# Pairing a minibinder strand with a Sphingomonas DUF4402 protein

An exposed β-strand edge poses a double chemical problem. Its backbone needs hydrogen-bond partners in the right register, and the side chains of an incoming strand, which point in alternating directions, must each suit their surroundings. Here the target is a DUF4402 domain-containing protein from Sphingomonas, possibly one domain of it, and the binder has 83 residues.

Target sequence: MVRLGSTLMLLAAAALIPGGGPAAAPVAASPKAAAQAQLVRPLTLTRIADMDFAALGVTTGGTATINPFNGTMSLSGGLVALGGTVSPARYAGAATKNGMVNIRVPNQPVLIRRVGGTETLTVGNFTLDGQDKRMMTSYGVFNFAVGARITVPAGTVEGLYTGEIDVTVNYP

Starting binder: SNREKLKELAVEFLEGRLSREEFKREAEAVYEEMKRRGEFERDPAYERLVEGLLESENEEEAEIYAMIIKNDGIIKIKVKVSK

The two are predicted to dock like this:
């Protein structure tokens, strides 16, 4: 479904008409604008999976890192995996066939928070499962995964910690 | 409660009053009781914790699981992706 109305809000404020808007004509601004509208496909992005470090046992504290290429989690220090499904964040999207997109992950740490409390943990060192510039297939689809590292200090209060990360995709 | 029994056993082991083999034997009895009562149904991470202790093969491994049991040191982490 095409939302011509949205496009029009910029140009046609007044007088929508390729064939001769009121403004003196530009120009055929209309034919040129119409041609440009055919050059790109709207970019869409669908979230497939949240990033999930599952359950961890804490002794002296440490870090957990999710590898976005294979979805495995590595632990350092005093952390023990206690089961559950480990997953990187996963996305699927659509863009212009044979085109290119840029994927951006957070470049600064993000705080996540204990449900029902005020305690926080830091998630950072976000990584992609490949280059941040992605060439689309001839079908104009792509997918990617995002990994990260969480730091868990000794004495971290038990519970469920949640937060949100922002991932964006743009045409170059 | 059965969780308190496990904490007490973990403390006895960490303080040297219970050997690893004695600890695992006593913990296994509590674990089997907890399974019969369905006490793990809402906490699979705790079940995995106790199983880790029972599967431990040396003193260091048992000490790690005992410390987690003693301190209730389980966290769960899920980071939502935004739209």
């Amino acid at each position: 479904m095409v939302r011509l109305g949205s496009t029009l809000m910029l140009l046609a404020a007044a007088a929508l008409i390729p064939g001769g808007g009121p403004a003196a004509a530009p120009v055929a601004a209309s034919p040129k604008a119409a041609a440009q509208a055919q050059l790109v496909r709207p970019l869409t992005l669908t979230r497939i999976a949240d990033m999930d470090f599952a359950a961890l046992g804490v002794t002296t504290g440490g870090t957990a890192t999710i590898n976005p290429f294979n979805g495995t989690m590595s632990l350092s220090g005093g952390l023990v995996a206690l089961g559950g499904t480990v997953s990187p964040a996963r996305y699927a999207g659509a863009a212009t066939k044979n085109g290119m997109v840029n994927i951006r992950v957070p470049n600064q740490p993000v705080l996540i928070r204990r449900v029902g409390g005020t305690e926080t943990l830091t998630v950072g060192n976000f990584t992609l499962d490949g280059q941040d510039k992605r060439m689309m297939t001839s079908y104009g689809v792509f997918n990617f995964a995002v990994g990260a590292r969480i730091t868990v200090p000794a004495g971290t209060v038990e519970g469920l910690y949640t937060g949100e990360i922002d991932v964006t995709v743009n045409y170059p | 409660s059965n969780r308190e029994k496990l904490k007490e056993l973990a403390v006895e082991f960490l303080e040297g009053r219970l050997s690893r083999e004695e600890f695992k034997r006593e913990a296994e009895a509590v674990y089997e009781e907890m399974k019969r009562r369905g006490e793990f149904e809402r906490d699979p991470a705790y079940e995995r914790l106790v199983e880790g202790l029972l599967e431990s093969e040396n003193e260091e491994e048992a000490e790690i699981y005992a410390m987690i049991i003693k301190n209730d040191g389980i966290i769960k982490i899920k980071v939502k992706v935004s739209k």

The binder's C-terminal strand, I74 to S82, lies between two target segments, roughly R47 to V58 and G159 to D166, while its third and fourth helices rest nearby. All structures and binding effects here come from computation, not measurement.

Every edit is to the binder. Each candidate is compared with the parent sequence, the best design up to that point.

## 1. K76I and K83N

Binder K76 lies against target A55 and L160, while K83 has no steady partner. What do isoleucine and asparagine do here?

The pair is predicted to strengthen binding, and both edits enter the parent sequence. I76 keeps the same neighbors and backbone bonds, and N83 hydrogen-bonds to the backbone of target L45. Binder K78 also gains a salt bridge to target D52. Isoleucine probably suits its nonpolar neighbors and asparagine may secure the strand's end, though their contributions cannot be separated.

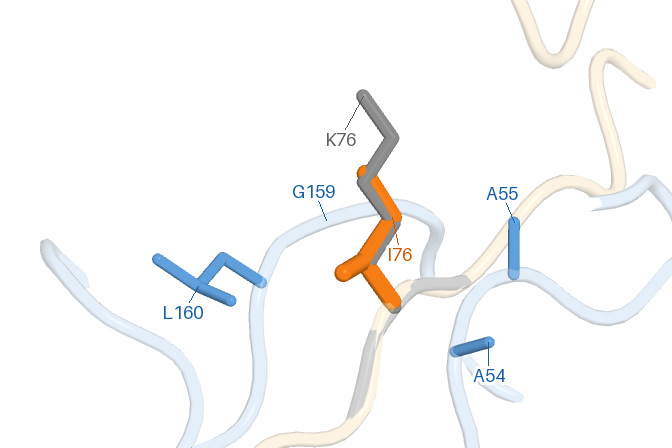
K76I beside target A54, A55, G159 and L160, with the old side chain gray, the new one orange and target residues blue. The close-ups each come from a single predicted structure, whose polar contacts are dashed; the text counts only contacts that most of the models share.

## 2. I75L, I76P and K80T

I75 nestles among target L56, V58, V152 and Y161, I76 pairs with target G159 and Y161, and K80 touches target D50. How does the strand take these edits?

The candidate is predicted to bind far more weakly, with no reliable placement on the target, and is dropped. Proline is the likeliest cause, since it lacks the backbone NH needed for pairing, but the other edits may contribute.

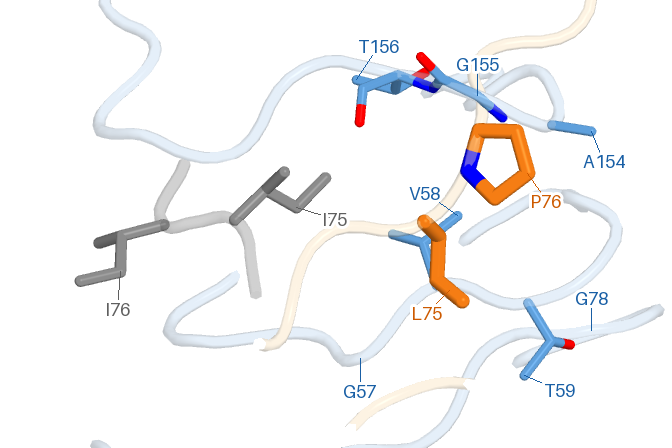
I75L and I76P, overlaid on the parent's pose, near target G57, V58, T59 and T156.

## 3. L49W and G73W

Helical L49 touches target L82, and loop residue G73 pairs with the backbone of target V58. What happens with tryptophan at both?

These edits are predicted to destabilize the complex severely and are discarded. No convincing bound arrangement emerges. Either large ring could crowd the region where the helices and strand meet the target.

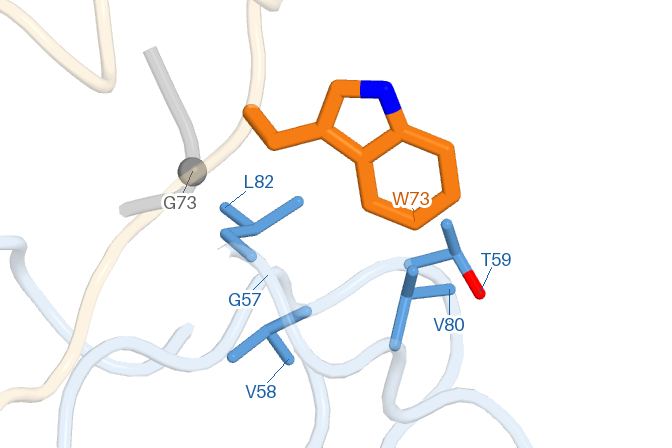
G73W with target G57, V58, T59, V80 and L82.

## 4. Y65F, I76F and I77K

Y65 grazes target V80, I76 meets target A55 and L160, and I77 reaches target F53 and I150. What follows from two phenylalanines and a lysine?

Affinity is expected to fall sharply, so the parent sequence stays. The binding geometry becomes uncertain. K77 is a plausible cause, because keeping the original register would bury its charge among hydrophobic side chains.

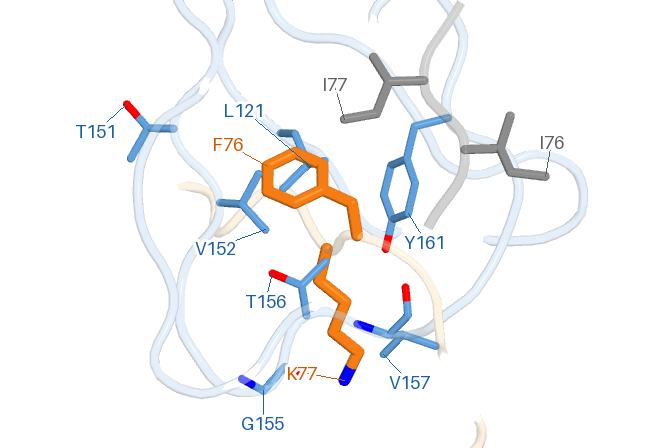
I76F and I77K, overlaid on the parent's pose, near target L121, V152, T156 and Y161.

## 5. I74H, I76R and N83W

I74 contacts target L82, I76 contacts target A55 and L160, and N83 bonds to the backbone of target L45. How do these larger side chains fare?

The set is predicted to weaken binding greatly and is rejected. H74 leaves target L82 for E158. R76 forms a salt bridge with target D52 as binder K78 loses its own. W83 spreads over target L45, T46, R47 and Y91 but gives up the hydrogen bond. The new contacts apparently fail to repay those lost.

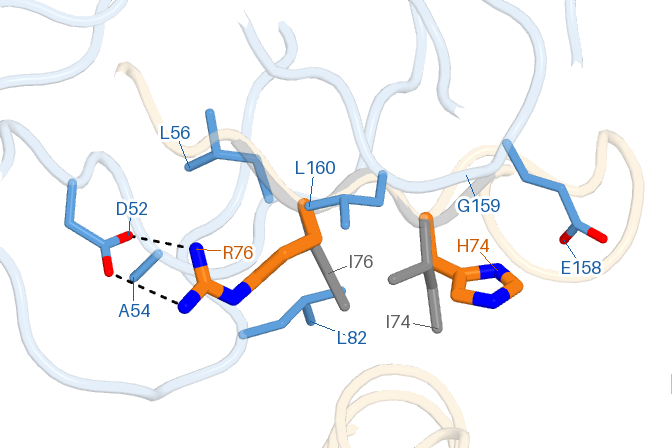
I76R and I74H among target D52, L82, E158 and L160.

## 6. L49A, K78L and V81N

L49 touches target L82, K78 forms the salt bridge with target D52, and V81 sits against target A89, Y91 and I165. What is the net effect of replacing them?

Predicted binding is essentially unchanged, and the edits are not kept. A49 still reaches target L82, and L78 contacts target D50 and D52 without a salt bridge. N81 hydrogen-bonds to target Y91 and the backbone of target A49, perhaps offsetting bonds lost at binder S82 and N83.

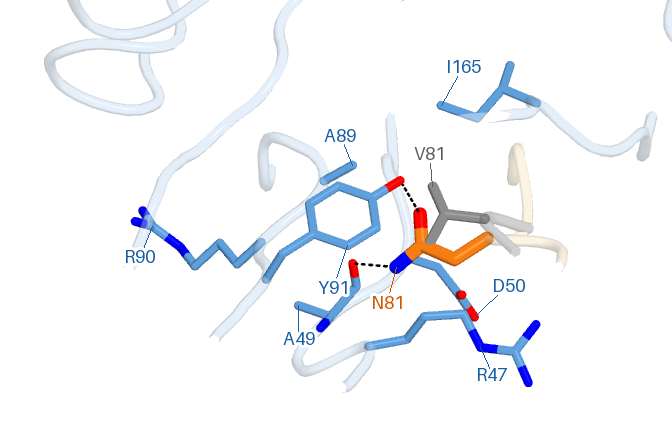
V81N among target R47, A49, D50 and Y91.

## 7. I68L and G73Q

I68 rests on target G57 and T59, and G73 pairs with target V58. What do leucine and glutamine bring?

The candidate is predicted to bind more weakly and is set aside. L68 adds contact with target V58 and V80, and Q73 bonds to the backbone of target T156. However, binder M67 leaves target T59, and binder S82 stops pairing with target V167. A small shift of the binder may outweigh the local gains.

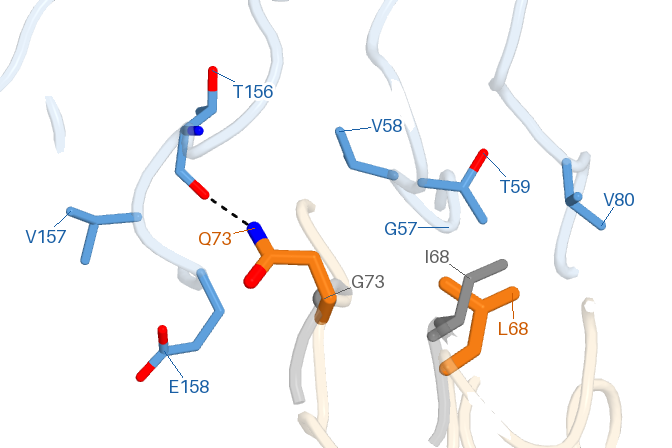
I68L and G73Q near target G57, V58, T59, V80 and T156.

## 8. I74V and I77M

I74 meets target L82, and I77 meets target F53 and I150. Does exchanging one hydrophobic residue for another matter?

A large reduction in affinity is expected, and neither edit is kept. V74 retains its partners, while M77 also reaches target L121 and Y161, so the contacts do not explain the result. Flexible methionine may support the strand less well than β-branched isoleucine.

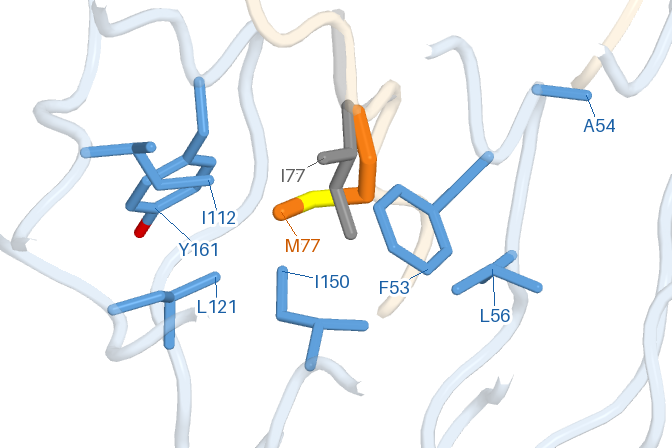
I77M among target F53, L121, I150 and Y161.

## 9. R48K, I76L and V79I

R48 touches target L82, I76 lies against target A55 and L160, and V79 points toward target F53, I112 and I165. What comes of these conservative edits?

They are predicted to leave binding about where it was, so the parent sequence stands. K48 and L76 keep their predecessors' partners, and I79 extends to target M51, V123 and E164. Binder K78 loses its salt bridge, which might cancel a gain from fuller packing.

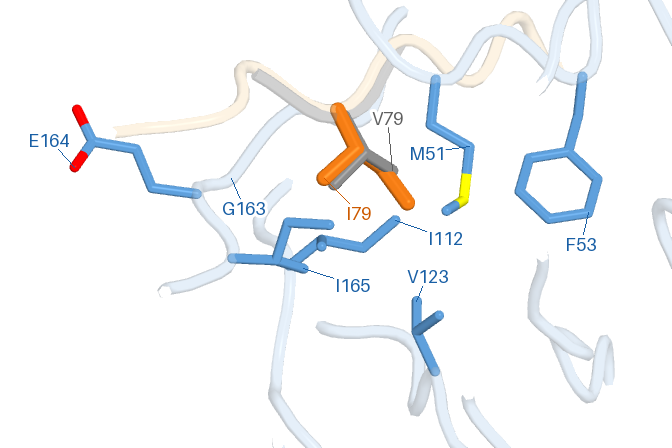
V79I with target M51, F53, I112, V123 and I165.

## 10. G73A, V79I and S82K

G73 offers target V58 only its backbone, V79 faces target F53, I112 and I165, and S82 hydrogen-bonds to target Y91, I165, D166 and V167. How does this combination fare?

It is predicted to stabilize the complex, and all three edits join the parent sequence. A73 adds a methyl group against target V58, and I79 again reaches target M51 and V123. K82 keeps only the backbone pairing with target I165 from serine's bonds, but lies beside acidic target E164 and D166. Closer packing and complementary charge may both help. V79I brought no net gain with different companions, so it cannot be credited alone.

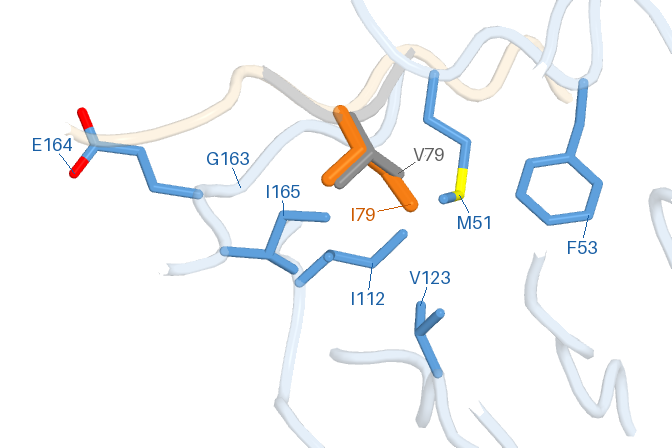
V79I with target M51, F53, I112, V123 and E164.

## 11. A73T, I74W and K80R

A73 touches target V58, I74 contacts target L82 and pairs with target G159, and K80 lies by target D50. What does extra bulk do?

This candidate is predicted to bind much more weakly and is dropped. T73 adds a bond to the backbone of target V58, but W74 loses the pairing with target G159, and binder I75 leaves target L56. R80 approaches the like-charged target R47. Both a disturbed strand and repulsion could contribute.

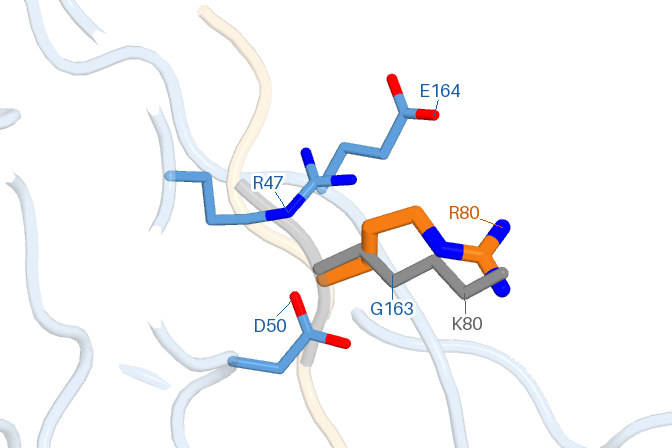
K80R near target R47, D50, G163 and E164.

## 12. A45V, I68M and K80R

A45 only brushes target A55 and L82, I68 covers target G57, T59 and V80, and K80 touches target D50. How do longer or bulkier replacements behave?

They are expected to reduce affinity greatly, and none is retained. V45 makes firmer contact, M68 and R80 keep the same partners, and binder I75 loses touch with target E158. These small differences leave the drop unexplained. R80 shows no close approach to target R47 here, so that repulsion cannot be a general explanation.

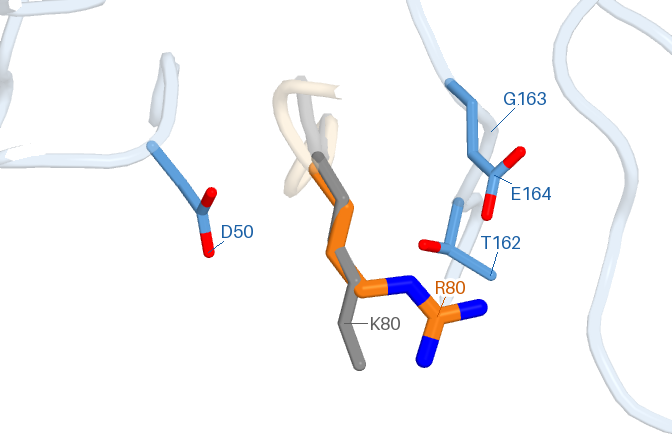
K80R near target D50, T162, G163 and E164.

## 13. I68S, I79N and K82N

I68 rests on target G57, T59 and V80, I79 fills the pocket around target F53 and I112, and K82 flanks target E164 and D166. What do neutral polar residues do here?

The edits are predicted to destabilize the complex severely and are discarded. The binder finds no dependable position. N79 would put an amide in a hydrophobic pocket, and S68 would shrink the helix's contact surface, both probably costly.

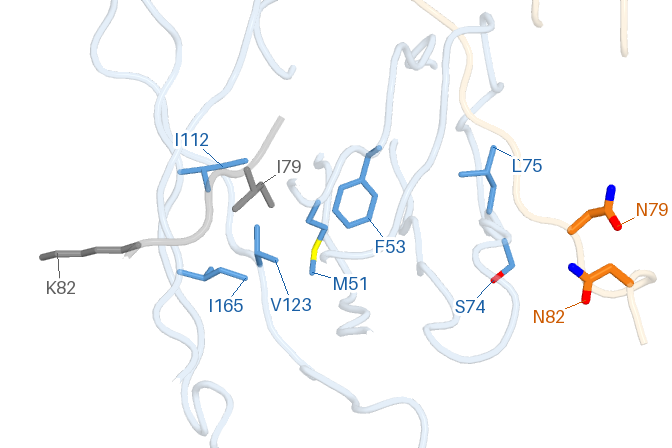
I79N and K82N, overlaid on the parent's pose, near target M51, F53, I112 and I165.

## 14. D72Q, I75S and V81D

D72 skims target E158, I75 sits among target L56, V58, V152 and Y161, and V81 meets target R47, Y91, I165 and V167. What does this polar set achieve?

It is predicted to weaken binding, so the parent sequence remains. Q72 stays peripheral, and D81 hydrogen-bonds to target Y91 but leaves target I165 and V167. S75 keeps its backbone pairing yet rests only against target Y161, probably leaving a hydrophobic pocket underfilled.

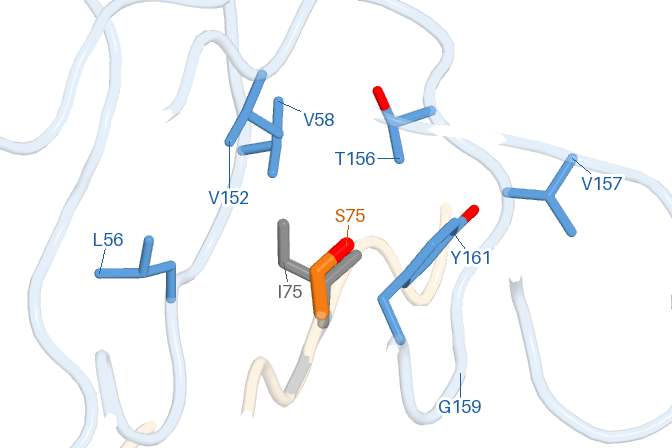
I75S among target L56, V58, V152 and Y161.

## 15. R48W, I77N and K80H

R48 contacts target L82, I77 reaches target F53 and I150, and K80 borders target D50. How do two rings and an amide fit?

Much weaker binding is predicted, with no trustworthy bound structure, and the candidate is rejected. Like lysine earlier, N77 would bring a polar group into nonpolar surroundings, though the accompanying edits may share responsibility.

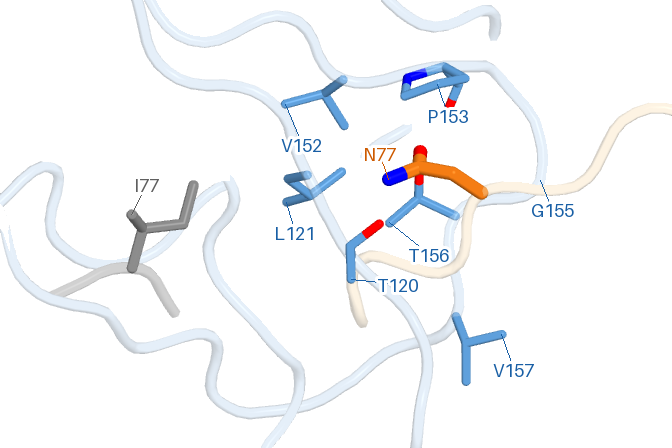
I77N, overlaid on the parent's pose, near target L121, V152, P153 and T156.

## 16. I75S, V81T and N83V

I75 occupies the pocket by target L56 and V58, V81 meets target R47, Y91, I165 and V167, and N83 now lacks a steady partner. What happens when these change together?

Affinity is expected to decline, and the edits are left behind. T81 keeps most of valine's neighbors, and V83 touches target L45 and R47. S75 again loses most of its pocket contacts, which suggests a cause shared with candidate 14.

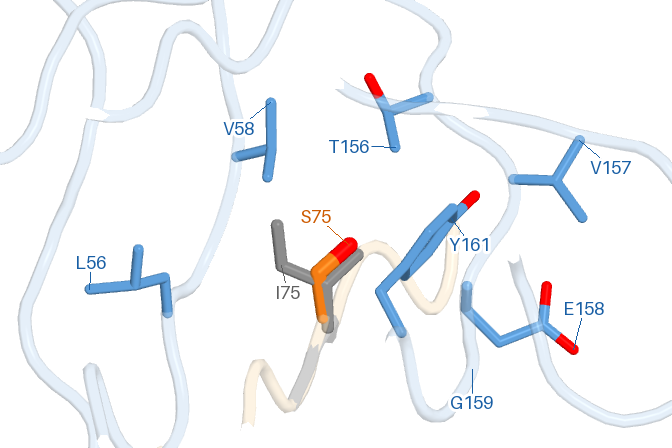
I75S among target L56, V58, E158 and Y161.

## 17. M67N, I74R and K80N

M67 leans on target T59, I74 on target L82, and K80 on target D50. What is the effect of two asparagines and an arginine?

The candidate is predicted to bind far more weakly and is not adopted. N67 nearly loses target T59, while R74 and N80 keep the old partners. Binder D72 moves near the like-charged target E158. That repulsion and the lost hydrophobic character may matter, but the contacts explain little of so large a drop.

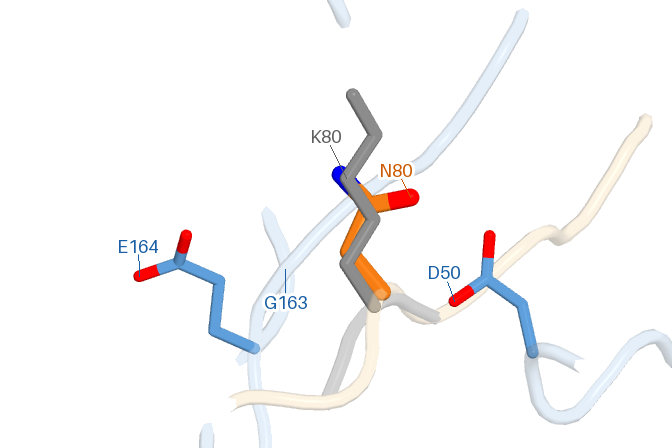
K80N beside target D50, G163 and E164.

## 18. E26K, I64K and V81A

E26 has no steady target contact, I64 grazes target T59 and V80, and V81 meets target R47, Y91, I165 and V167. What do two lysines and an alanine do?

Together they are expected to enhance affinity, and all are carried forward. K26 remains without a partner, K64 settles against target T59, and A81 keeps target R47 and Y91. Binder K80 shifts from target D50 to E164, while binder K82 gains backbone bonds to target Y91 and V167. The smaller A81 may let the strand's end seat better, though no edit is isolated.

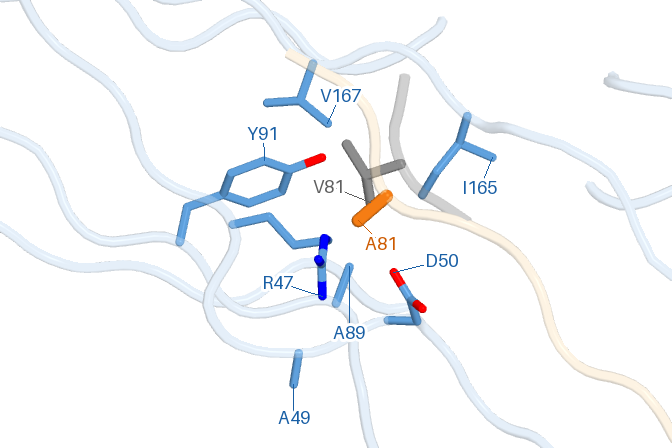
V81A among target R47, D50, Y91, I165 and V167.

## What this target wants from a binder

Candidate 18 is the best overall. It carries E26K, I64K, G73A, K76I, V79I, V81A, S82K and K83N, has a confidently modelled interface, and is predicted to bind far more tightly than the starting design.

Final binder: SNREKLKELAVEFLEGRLSREEFKRKAEAVYEEMKRRGEFERDPAYERLVEGLLESENEEEAEKYAMIIKNDAIIIIKIKAKN

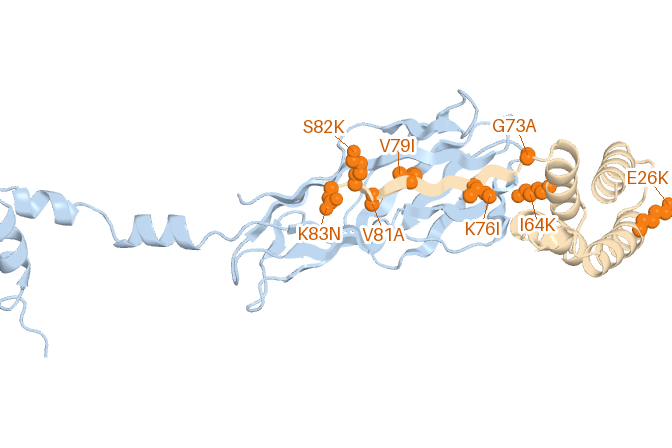
The final complex, with the target pale blue, the binder pale orange and side chains that differ from the start shown as orange spheres.

The predictions favor unbroken backbone pairing from binder position 73 to 82, with isoleucines from 74 to 77 and at 79. I75, I77 and I79 occupy hydrophobic pockets around target L56, F53 and I112, while I74 and I76 cover target L82 and L160. Leucine appears tolerable at 76.

Alanine is favored at binder positions 73 and 81, although asparagine at 81 also appears tolerable. Lysines at 78, 80 and 82 complement acidic target D52 and E164; the salt bridge from 78 seems dispensable, whereas every candidate replacing K80 is predicted to bind far more weakly. Binder N83 bonds to the backbone of target L45, and I68 supports the helix against target G57, T59 and V80.

The predictions disfavor proline within the strand, polar residues at 75, 77 or 79, bulk at 73, and even hydrophobic replacements at 68, 74 or 77. Because the edits come in groups, these preferences are inferences, and added contacts alone do not guarantee tighter predicted binding.